# Step-by-step swaps in a nanobody against a PTS EIIB type-2 domain-containing protein

Target, a bacterial PTS EIIB type-2 domain-containing protein: MKDKVNILLVCGYGVGSSLLLKMTAEKQMVKYGINAEMKHTSAGEASGFSDWADIIAVNSKLADIVNEREFPGKHIIKIMNIMNGDEVGSAINNVVQEYYKDAIKR

Starting nanobody, numbered sequentially along the chain: DVQLQESGGGSVQAGGSLTLSCTASGLVSSLSFMGWYRQAPGKERELIATIRSNGSIYYKDSVQGRFIITRDNTGDNTKSTVTLQMNRLKPEDTAVYYCNTWDRRSFTLTWGQGTRVTVSS

This is the structural model for those sequences.
């Protein structure tokens, strides 16, 4: 029944690259018509977002640091090239289409 | 663990057809969507088609109407095969084609090694 999906982006990049990742992902949400709120964080701080987040997209190199047990019932996507907008956007869209269809805008 | 094996690539004249297959093996009951991507020389990998576990399908505009994705789940719980029927091929379809899948249990996007498609004019 959720008509908005909360997406957490987890990367280990510096501030400039993390902002670029978030901006690229937001453009992908517009492309796919997804009603989303996006935040980005470091792997060490990710668990603080566990109640808020629905989907966690994480660089696969950082996946071991993200404690999956702290995100019960959430969808985690381990992405090899998180800076590739099409890879990130298509993966998120596929999860939304399967589990959060009400968040798809018309 | 899930392994993906791609097949069906090759060379074909423009206007021809090819069928690609991607077989997932191992613990396939936890797989969600399966998708096809392609990477042309000098370009980034791009999504061209997805089939999802709920039956929904996506096609990139440039292949819509020419490519058909299907999933075969015949009786074998240890394998899942996705096919991409590519019709009316054009030289711009020349690329390495990759399949992927998302495992809901491990949260991993798993990629195949790729199969090369060459379309001659």
């Amino acid at each position: 029944m959720k008509d908005k999906v909360n997406i957490l982006l987890v990367c280990g990049y510096g501030v400039g690259s993390s902002l670029l990742l978030k901006m690229t992902a937001e453009k992908q949400m517009v492309k796919y018509g997804i009603n989303a709120e996006m935040k980005h964080t470091s792997a060490g701080e990710a668990s603080g977002f566990s109640d808020w987040a629905d989907i966690i997209a994480v660089n696969s190199k950082l996946a071991d640091i993200v404690n999956e047990r702290e995100f019960p019932g959430k969808h985690i996507i381990k992405i090899m090239n998180i800076m590739n907008g099409d890879e990130v956007g298509s993966a998120i869209n596929n999860v939304v289409q399967e589990y959060y269809k009400d968040a798809i805008k018309r | 663990d899930v392994q993906l094996q791609e097949s069906g690539g090759g060379s074909v004249q423009a206007g021809g057809s090819l069928t690609l297959s991607c077989t997932a093996s191992g613990l396939v009951s936890s797989l969600s969507f399966m998708g096809w991507y392609r990477q042309a020389p000098g370009k980034e990998r791009e999504l061209i088609a997805t089939i999802r576990s709920n039956g929904s399908i996506y096609y990139k505009d440039s292949v819509q109407g020419r490519f058909i994705i299907t999933r075969d789940n015949t009786g074998d719980n240890t394998k899942s095969t996705v096919t991409l029927q590519m019709n009316r091929l054009k030289p711009e379809d020349t690329a390495v084609y990759y399949c992927n899948t998302w495992d809901r249990r491990s949260f991993t996007l798993t990629w195949g090694q790729g199969t090369r498609v060459t379309v001659s004019s």

Every structure and every binding outcome below is computed; none has been measured in a laboratory.

## 1. Phe33 to Gln

Per the model, Phe33 to Gln probably boosts affinity for the target. The variant becomes the parent. Residue 33 sits in CDR1 of the binder, where Phe33 packs against the target's Asn94. Gln33 keeps that packing and adds a hydrogen bond to the target's Ser90. The likely reason is polarity: an amide suits polar neighbors better than a phenyl ring does. The whole pose also shifts, however. Binder Tyr37 trades its bond to Ser90 for contacts with Asp86, Arg45 gains a backbone bond to Asn84, and Ser32 loses its bond to Glu98.

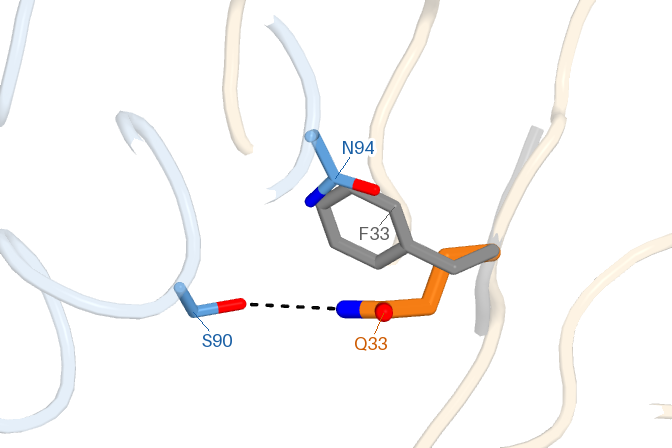
Phe33 to Gln, with the old side chain in gray, the new one in orange and the target's Ser90 and Asn94 in blue; the old binder is laid onto the new pose. Here and below, any dashes link polar atoms that lie close in one sampled model; the description keeps to bonds found in a majority of the models.

## 2. Phe107 to Leu, with Thr108 to Ser

The predicted effect of Phe107 to Leu plus Thr108 to Ser on binding is favorable, and the pair is carried forward. Both residues sit in CDR3. Phe107 packs on the target's His75, Ile77 and Tyr99. Leu107 rests on His75 and Ile76 instead, and its backbone pairs with that of Lys78. Thr108 has only a marginal contact with Lys78, while Ser108 packs against it. A smaller hydrophobic side chain may let this stretch sit closer to the target, but the swaps come together, so neither earns the credit alone.

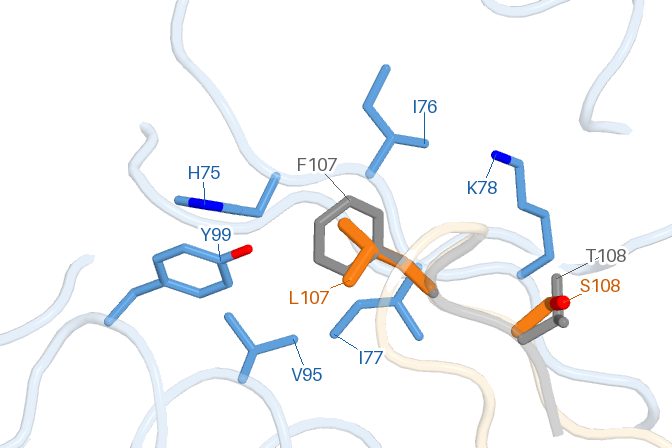
Phe107 to Leu and Thr108 to Ser, shown with the target's His75, Ile76, Ile77, Lys78, Val95 and Tyr99.

## 3. Arg52 to Leu, with Leu107 to Ala

Predicted binding affinity following Arg52 to Leu plus Leu107 to Ala turns out far lower, so the parent stays. In the parent, Arg52 in CDR2 makes a hydrogen bond to the target's Asn94, and Leu107 covers His75 and Ile76. For the variant, the model offers no placement reliable enough to read contacts from. Leu52 cannot make the side-chain bond that Arg52 makes, and Ala107 is a much smaller hydrophobic group. Either loss could contribute, and this step cannot separate them.

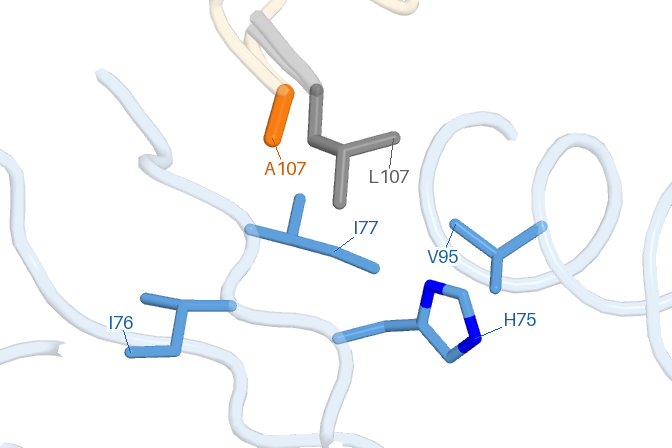
Leu107 to Ala, shown with the target's His75, Ile76, Ile77 and Val95.

## 4. Trp102 to His

Logged: Trp102 to His. Predicted affinity for the target: much worsened. The parent is kept. Trp102, in CDR3, packs on the target's Ile77, Ala91, Asn94 and Val95, a mostly hydrophobic patch. With His102 the model no longer commits to a binding pose, so there are no new contacts to compare. His is smaller and more polar than Trp, which probably makes it a poor cover for this patch. This swap stands alone, so the predicted loss belongs to position 102.

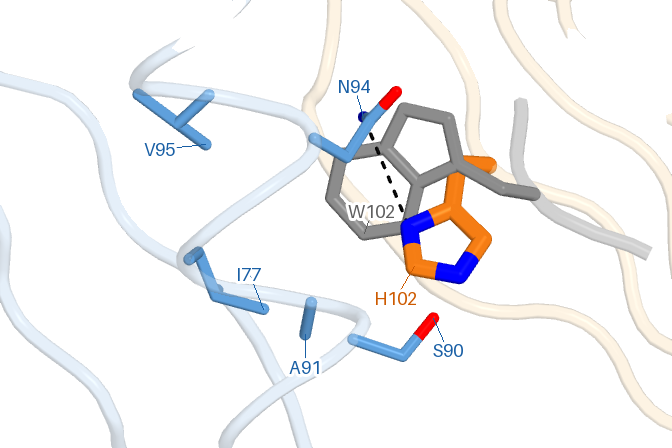
Trp102 to His, shown with the target's Ile77, Ser90, Ala91, Asn94 and Val95.

## 5. Arg52 to Ser, with Ser108 to Val

Against the running best, the variant with Arg52 to Ser and Ser108 to Val is predicted to lose on affinity by a wide margin. It is set aside. The parent's Arg52 bonds to the target's Asn94, and its Ser108 packs on Lys78. The variant's pose is too uncertain to show what replaces them. Ser52 is short and uncharged, so it probably cannot stand in for Arg. Val108 gives up a hydroxyl for a purely hydrophobic side chain. How much each swap costs remains open.

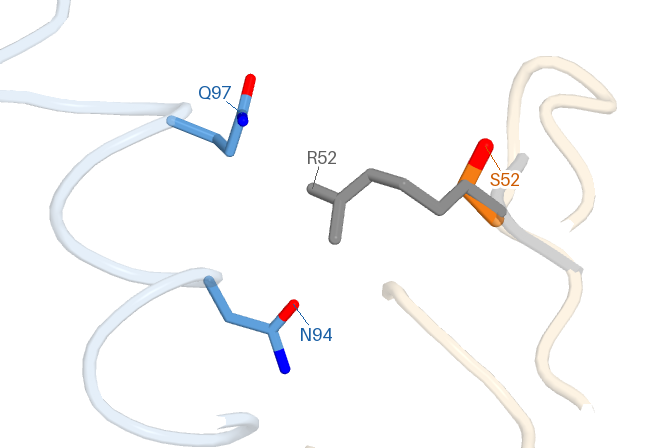
Arg52 to Ser, shown with the target's Asn94 and Gln97; the variant is laid onto the earlier design's pose.

## 6. Trp102 to Gln, with Leu107 to Ile

Per the model, Trp102 to Gln plus Leu107 to Ile probably lowers affinity for the target, and the parent remains. Gln102 keeps contact with the target's Ala91 and Asn94, bonding to the backbone of Ala91, but it loses Ile77 and Val95. Ile107 packs on Ile76 and Ile77, without the backbone pairing to Lys78. New contacts appear elsewhere, including a salt bridge from binder Arg52 to Glu98, yet they do not rescue the prediction. A polar amide is probably a weak substitute for Trp on hydrophobic residues, though Ile107 may share the blame.

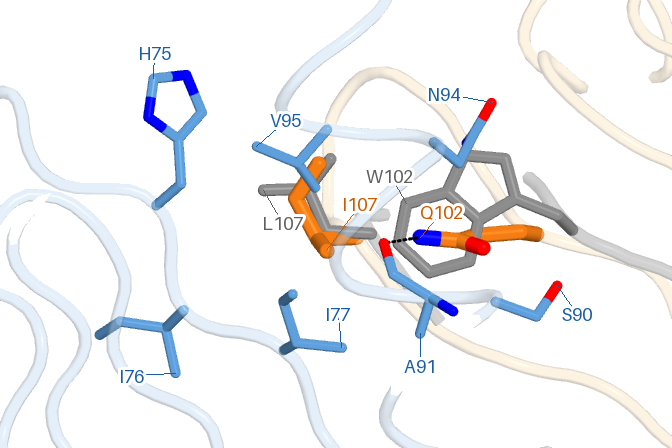
Trp102 to Gln and Leu107 to Ile, shown with the target's His75, Ile76, Ile77, Ser90, Ala91, Asn94 and Val95.

## 7. Ser53 to Arg

The predicted effect of Ser53 to Arg on binding is neutral, and the parent is retained. Residue 53 sits in CDR2, beside Arg52. In the parent, Ser53 has no lasting contact with the target, and Arg53 finds none either. A long, charged side chain that touches nothing would be expected to change little, which fits the tie.

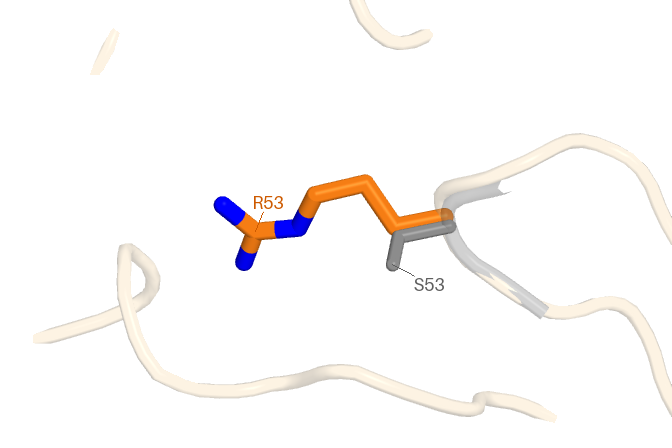
Ser53 to Arg, a position with no target residue close enough to be drawn.

## 8. Arg52 to Tyr, with Arg105 to Glu

Predicted binding affinity following Arg52 to Tyr plus Arg105 to Glu turns out far lower. The parent holds. Tyr52 does find a hydrogen bond, to the target's Asn93 in place of Asn94. Residue 105, in CDR3, has no steady contact before or after. The contacts alone therefore do not explain so large a drop. One possibility is charge: the pair removes two positive groups and adds a negative one, facing a target surface that carries Glu87 and Glu98.

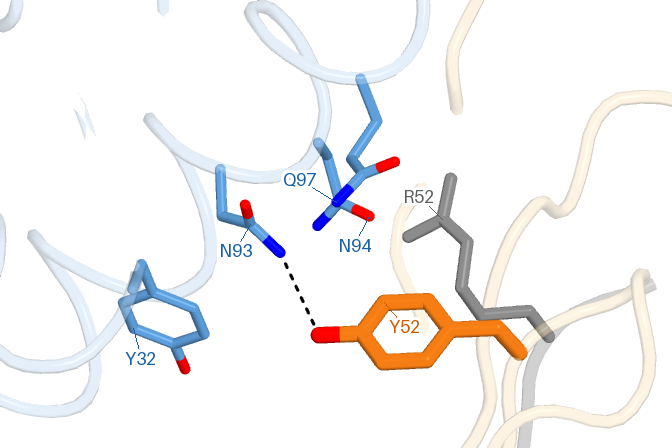
Arg52 to Tyr, shown with the target's Tyr32, Asn93, Asn94 and Gln97.

## 9. Arg104 to Lys, with Leu109 to Arg

Logged: Arg104 to Lys plus Leu109 to Arg. Predicted affinity for the target: much worsened. Nothing is carried forward. Both positions are in CDR3. The parent's Arg104 only grazes the target's Glu98 and Tyr99, while Leu109 packs on Glu87. The variant has no dependable pose. Arg104 to Lys preserves the charge, so the replacement of hydrophobic Leu109 with a large charged residue is the more suspect change, but that is inference. Nearby Glu87 evidently does not make Arg109 welcome in this pairing.

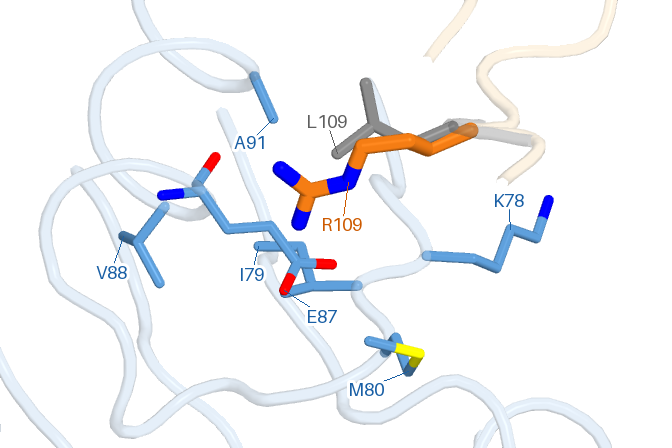
Leu109 to Arg, shown with the target's Lys78, Ile79, Met80, Glu87, Val88 and Ala91; the variant is laid onto the earlier design's pose.

## 10. Leu107 to Gln

Against the parent, the Leu107 to Gln variant is predicted to tie on affinity, so the parent stays. Leu107 packs on the target's His75 and Ile76 and pairs its backbone with Lys78. Gln107 packs on His75 and bonds to it, but the contact with Ile76 and the backbone pairing are gone. Binder Tyr58 also picks up contacts with Lys31. The new polar contacts may offset the lost ones, so this spot appears to tolerate an amide.

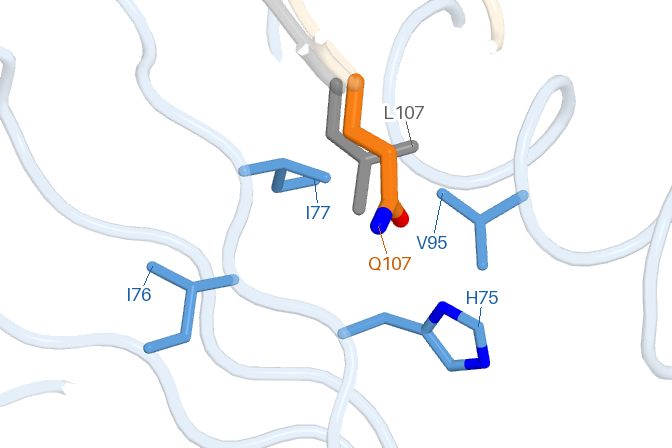
Leu107 to Gln, shown with the target's His75, Ile76, Ile77 and Val95.

## 11. Leu109 to Tyr

Per the model, Leu109 to Tyr probably boosts affinity for the target, and the variant becomes the new parent. Leu109 packs only on the target's Glu87. Tyr109 keeps that contact, adds packing on Ala91 and forms hydrogen bonds to Ser90 and Asn94. Its ring gives more surface and its hydroxyl a polar group, a mix that probably suits this part of the helix. Nearby, binder Gln33 switches its bond from Ser90 to Asn94, and Trp102 loses Val95. The swap is made alone, so the predicted gain belongs to it.

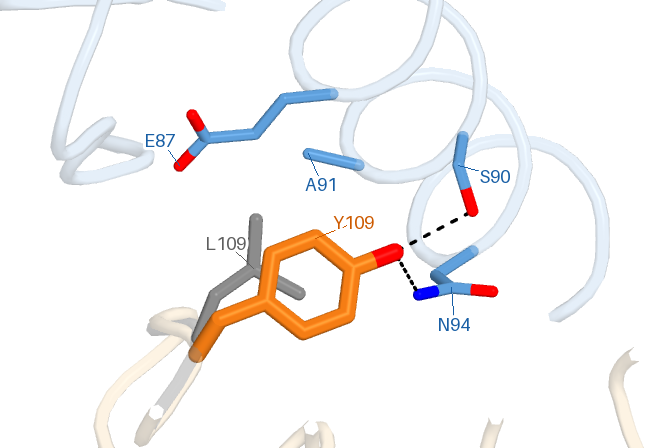
Leu109 to Tyr, shown with the target's Glu87, Ser90, Ala91 and Asn94.

## 12. Leu107 to Ile

The predicted effect of Leu107 to Ile on binding is detrimental, and the parent is kept. Ile107 packs on the target's His75 and Ile77 rather than His75 and Ile76, and the backbone pairing with Lys78 disappears. The neighboring Ser106 loses its own backbone bond to Lys78 as well. Leu and Ile match in size and polarity, so the difference probably lies in side-chain shape. Here Ile is tested by itself, unlike in step 6.

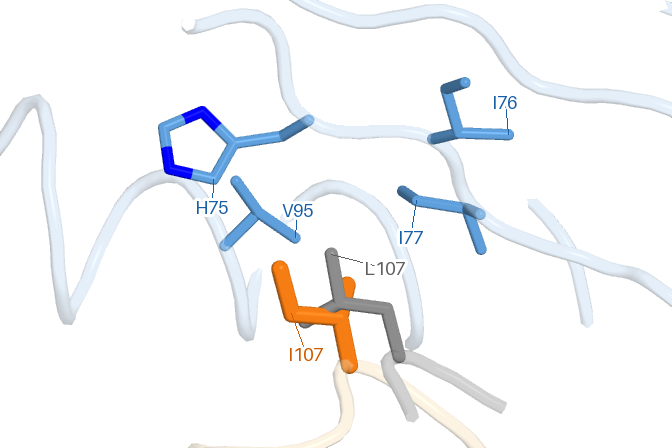
Leu107 to Ile, shown with the target's His75, Ile76, Ile77 and Val95.

## 13. Arg52 to Asp, with Arg104 to Asn

Predicted binding affinity following Arg52 to Asp plus Arg104 to Asn turns out far lower, and the parent stands. In this parent, Arg52 bonds to the target's Asn94 and Arg104 forms a salt bridge with Glu98. Neither Asp52 nor Asn104 holds a steady contact. The pair strips away two positive charges and introduces a negative one near an acidic residue, which is probably unfavorable. The two effects cannot be told apart.

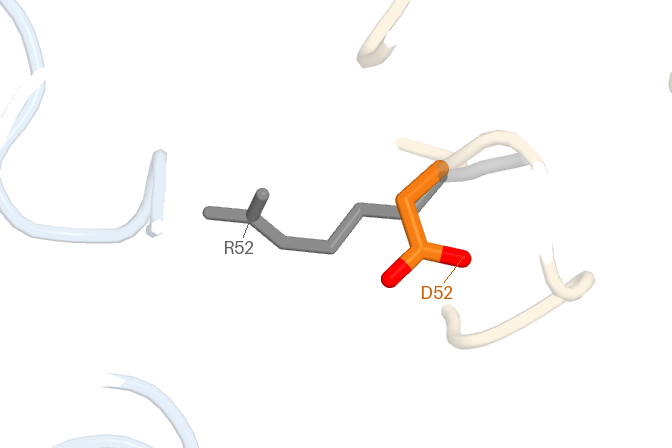
Arg52 to Asp, with the old binder laid onto the new pose and no target residue close enough to be drawn.

## 14. Arg52 to Lys, with Tyr109 to Phe

Logged: Arg52 to Lys plus Tyr109 to Phe. Predicted affinity for the target: improved. The pair is carried forward. Lys52 keeps the positive charge but makes only light contact with the target's Asn93, Asn94 and Gln97, losing Arg52's bond to Asn94. Phe109 gives up Tyr109's hydrogen bonds while still packing on Glu87, Ser90 and Ala91. Binder Trp102 regains Val95. With hydrogen bonds lost at both positions, the contacts do not clearly explain the gain, and neither swap can claim it.

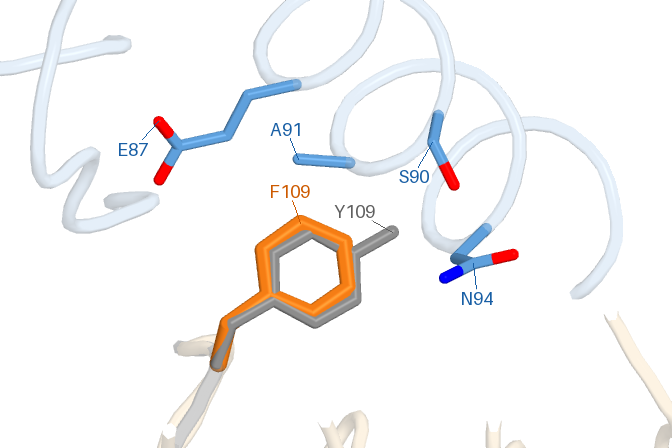
Tyr109 to Phe, shown with the target's Glu87, Ser90, Ala91 and Asn94.

## 15. Ser106 to Gly, with Phe109 to Gly

Against the parent, the variant with Ser106 to Gly and Phe109 to Gly is predicted to lose on affinity by a wide margin. It is dropped. The parent's Ser106 makes a backbone bond to the target's Lys78, and Phe109 packs on Glu87, Ser90 and Ala91. The variant yields no pose worth interpreting. Glycine makes a chain more flexible, so two of them may loosen CDR3, but the step does not show which one matters more.

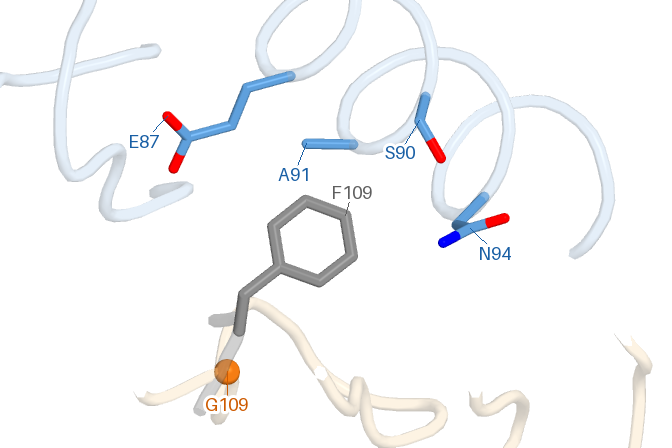
Phe109 to Gly, shown with the target's Glu87, Ser90, Ala91 and Asn94; the variant is laid onto the earlier design's pose.

## 16. Phe109 to Ser

Per the model, Phe109 to Ser probably does not alter affinity for the target, so the parent stays. Phe109 packs on the target's Glu87, Ser90 and Ala91, whereas Ser109 has no steady contact, and binder Trp102 loses Val95 too. On contacts alone a drop would be expected, and nothing in the pose explains the tie. The packing of Phe109 may therefore count for less than it appears to.

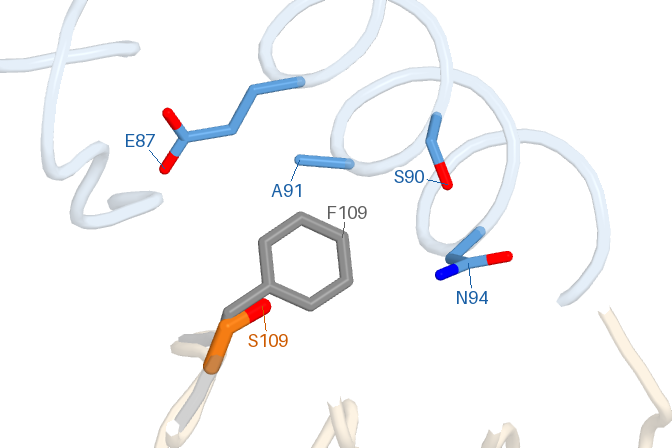
Phe109 to Ser, shown with the target's Glu87, Ser90, Ala91 and Asn94.

## The best design and what this target wants

The overall best is the variant from step 14, predicted to bind far better than the start. It carries Phe33 to Gln, Arg52 to Lys, Phe107 to Leu, Thr108 to Ser and, by way of Tyr, Leu109 to Phe.

Final design: DVQLQESGGGSVQAGGSLTLSCTASGLVSSLSQMGWYRQAPGKERELIATIKSNGSIYYKDSVQGRFIITRDNTGDNTKSTVTLQMNRLKPEDTAVYYCNTWDRRSLSFTWGQGTRVTVSS

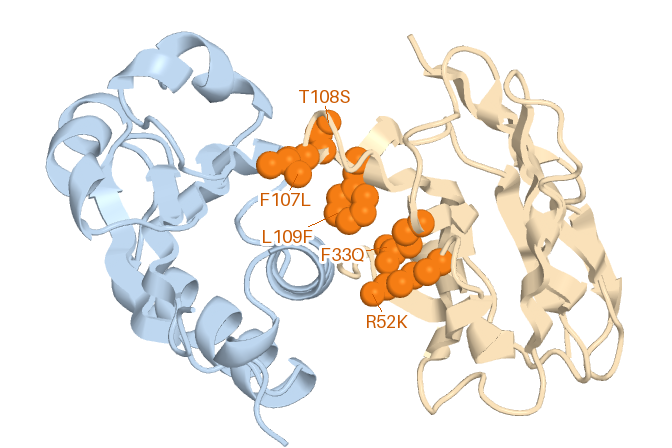
The whole final complex, with the target in pale blue, the binder in pale orange and the side chains that differ from the start as orange spheres.

The predictions favor a CDR3 that covers both the strand residues His75 to Lys78 and the helix residues Glu87 to Val95. Position 102 carries much of this and wants a large aromatic: Trp bridges Ile77, Ala91, Asn94 and Val95, His alone is far worse, and Gln is worse alongside another swap.

At 107, Leu is the safest choice. Gln ties, Ile loses on its own, and Ala fails in a pair. Ser106 and Leu107 also hold Lys78 through their backbones, so glycine nearby is a risk, though it is tested only as a pair. Ser at 108 is favored in combination, and Val there is part of a failed pair.

Position 109 gains when Leu becomes Tyr. Phe works in the best design, but Ser ties with it, so an aromatic helps without being strictly required. Arg and Gly there both appear in failed pairs.

In CDR1, Gln33 suits the polar Ser90 and Asn94. At 52, the predictions favor a positive charge: Arg and Lys feature in successful parents, while Leu, Ser, Tyr and Asp all appear in large losses, always with a second swap. Avoiding added negative charge near Glu87 and Glu98 is a sensible precaution, not an isolated finding. Position 53 looks free to vary, since Arg changes nothing there.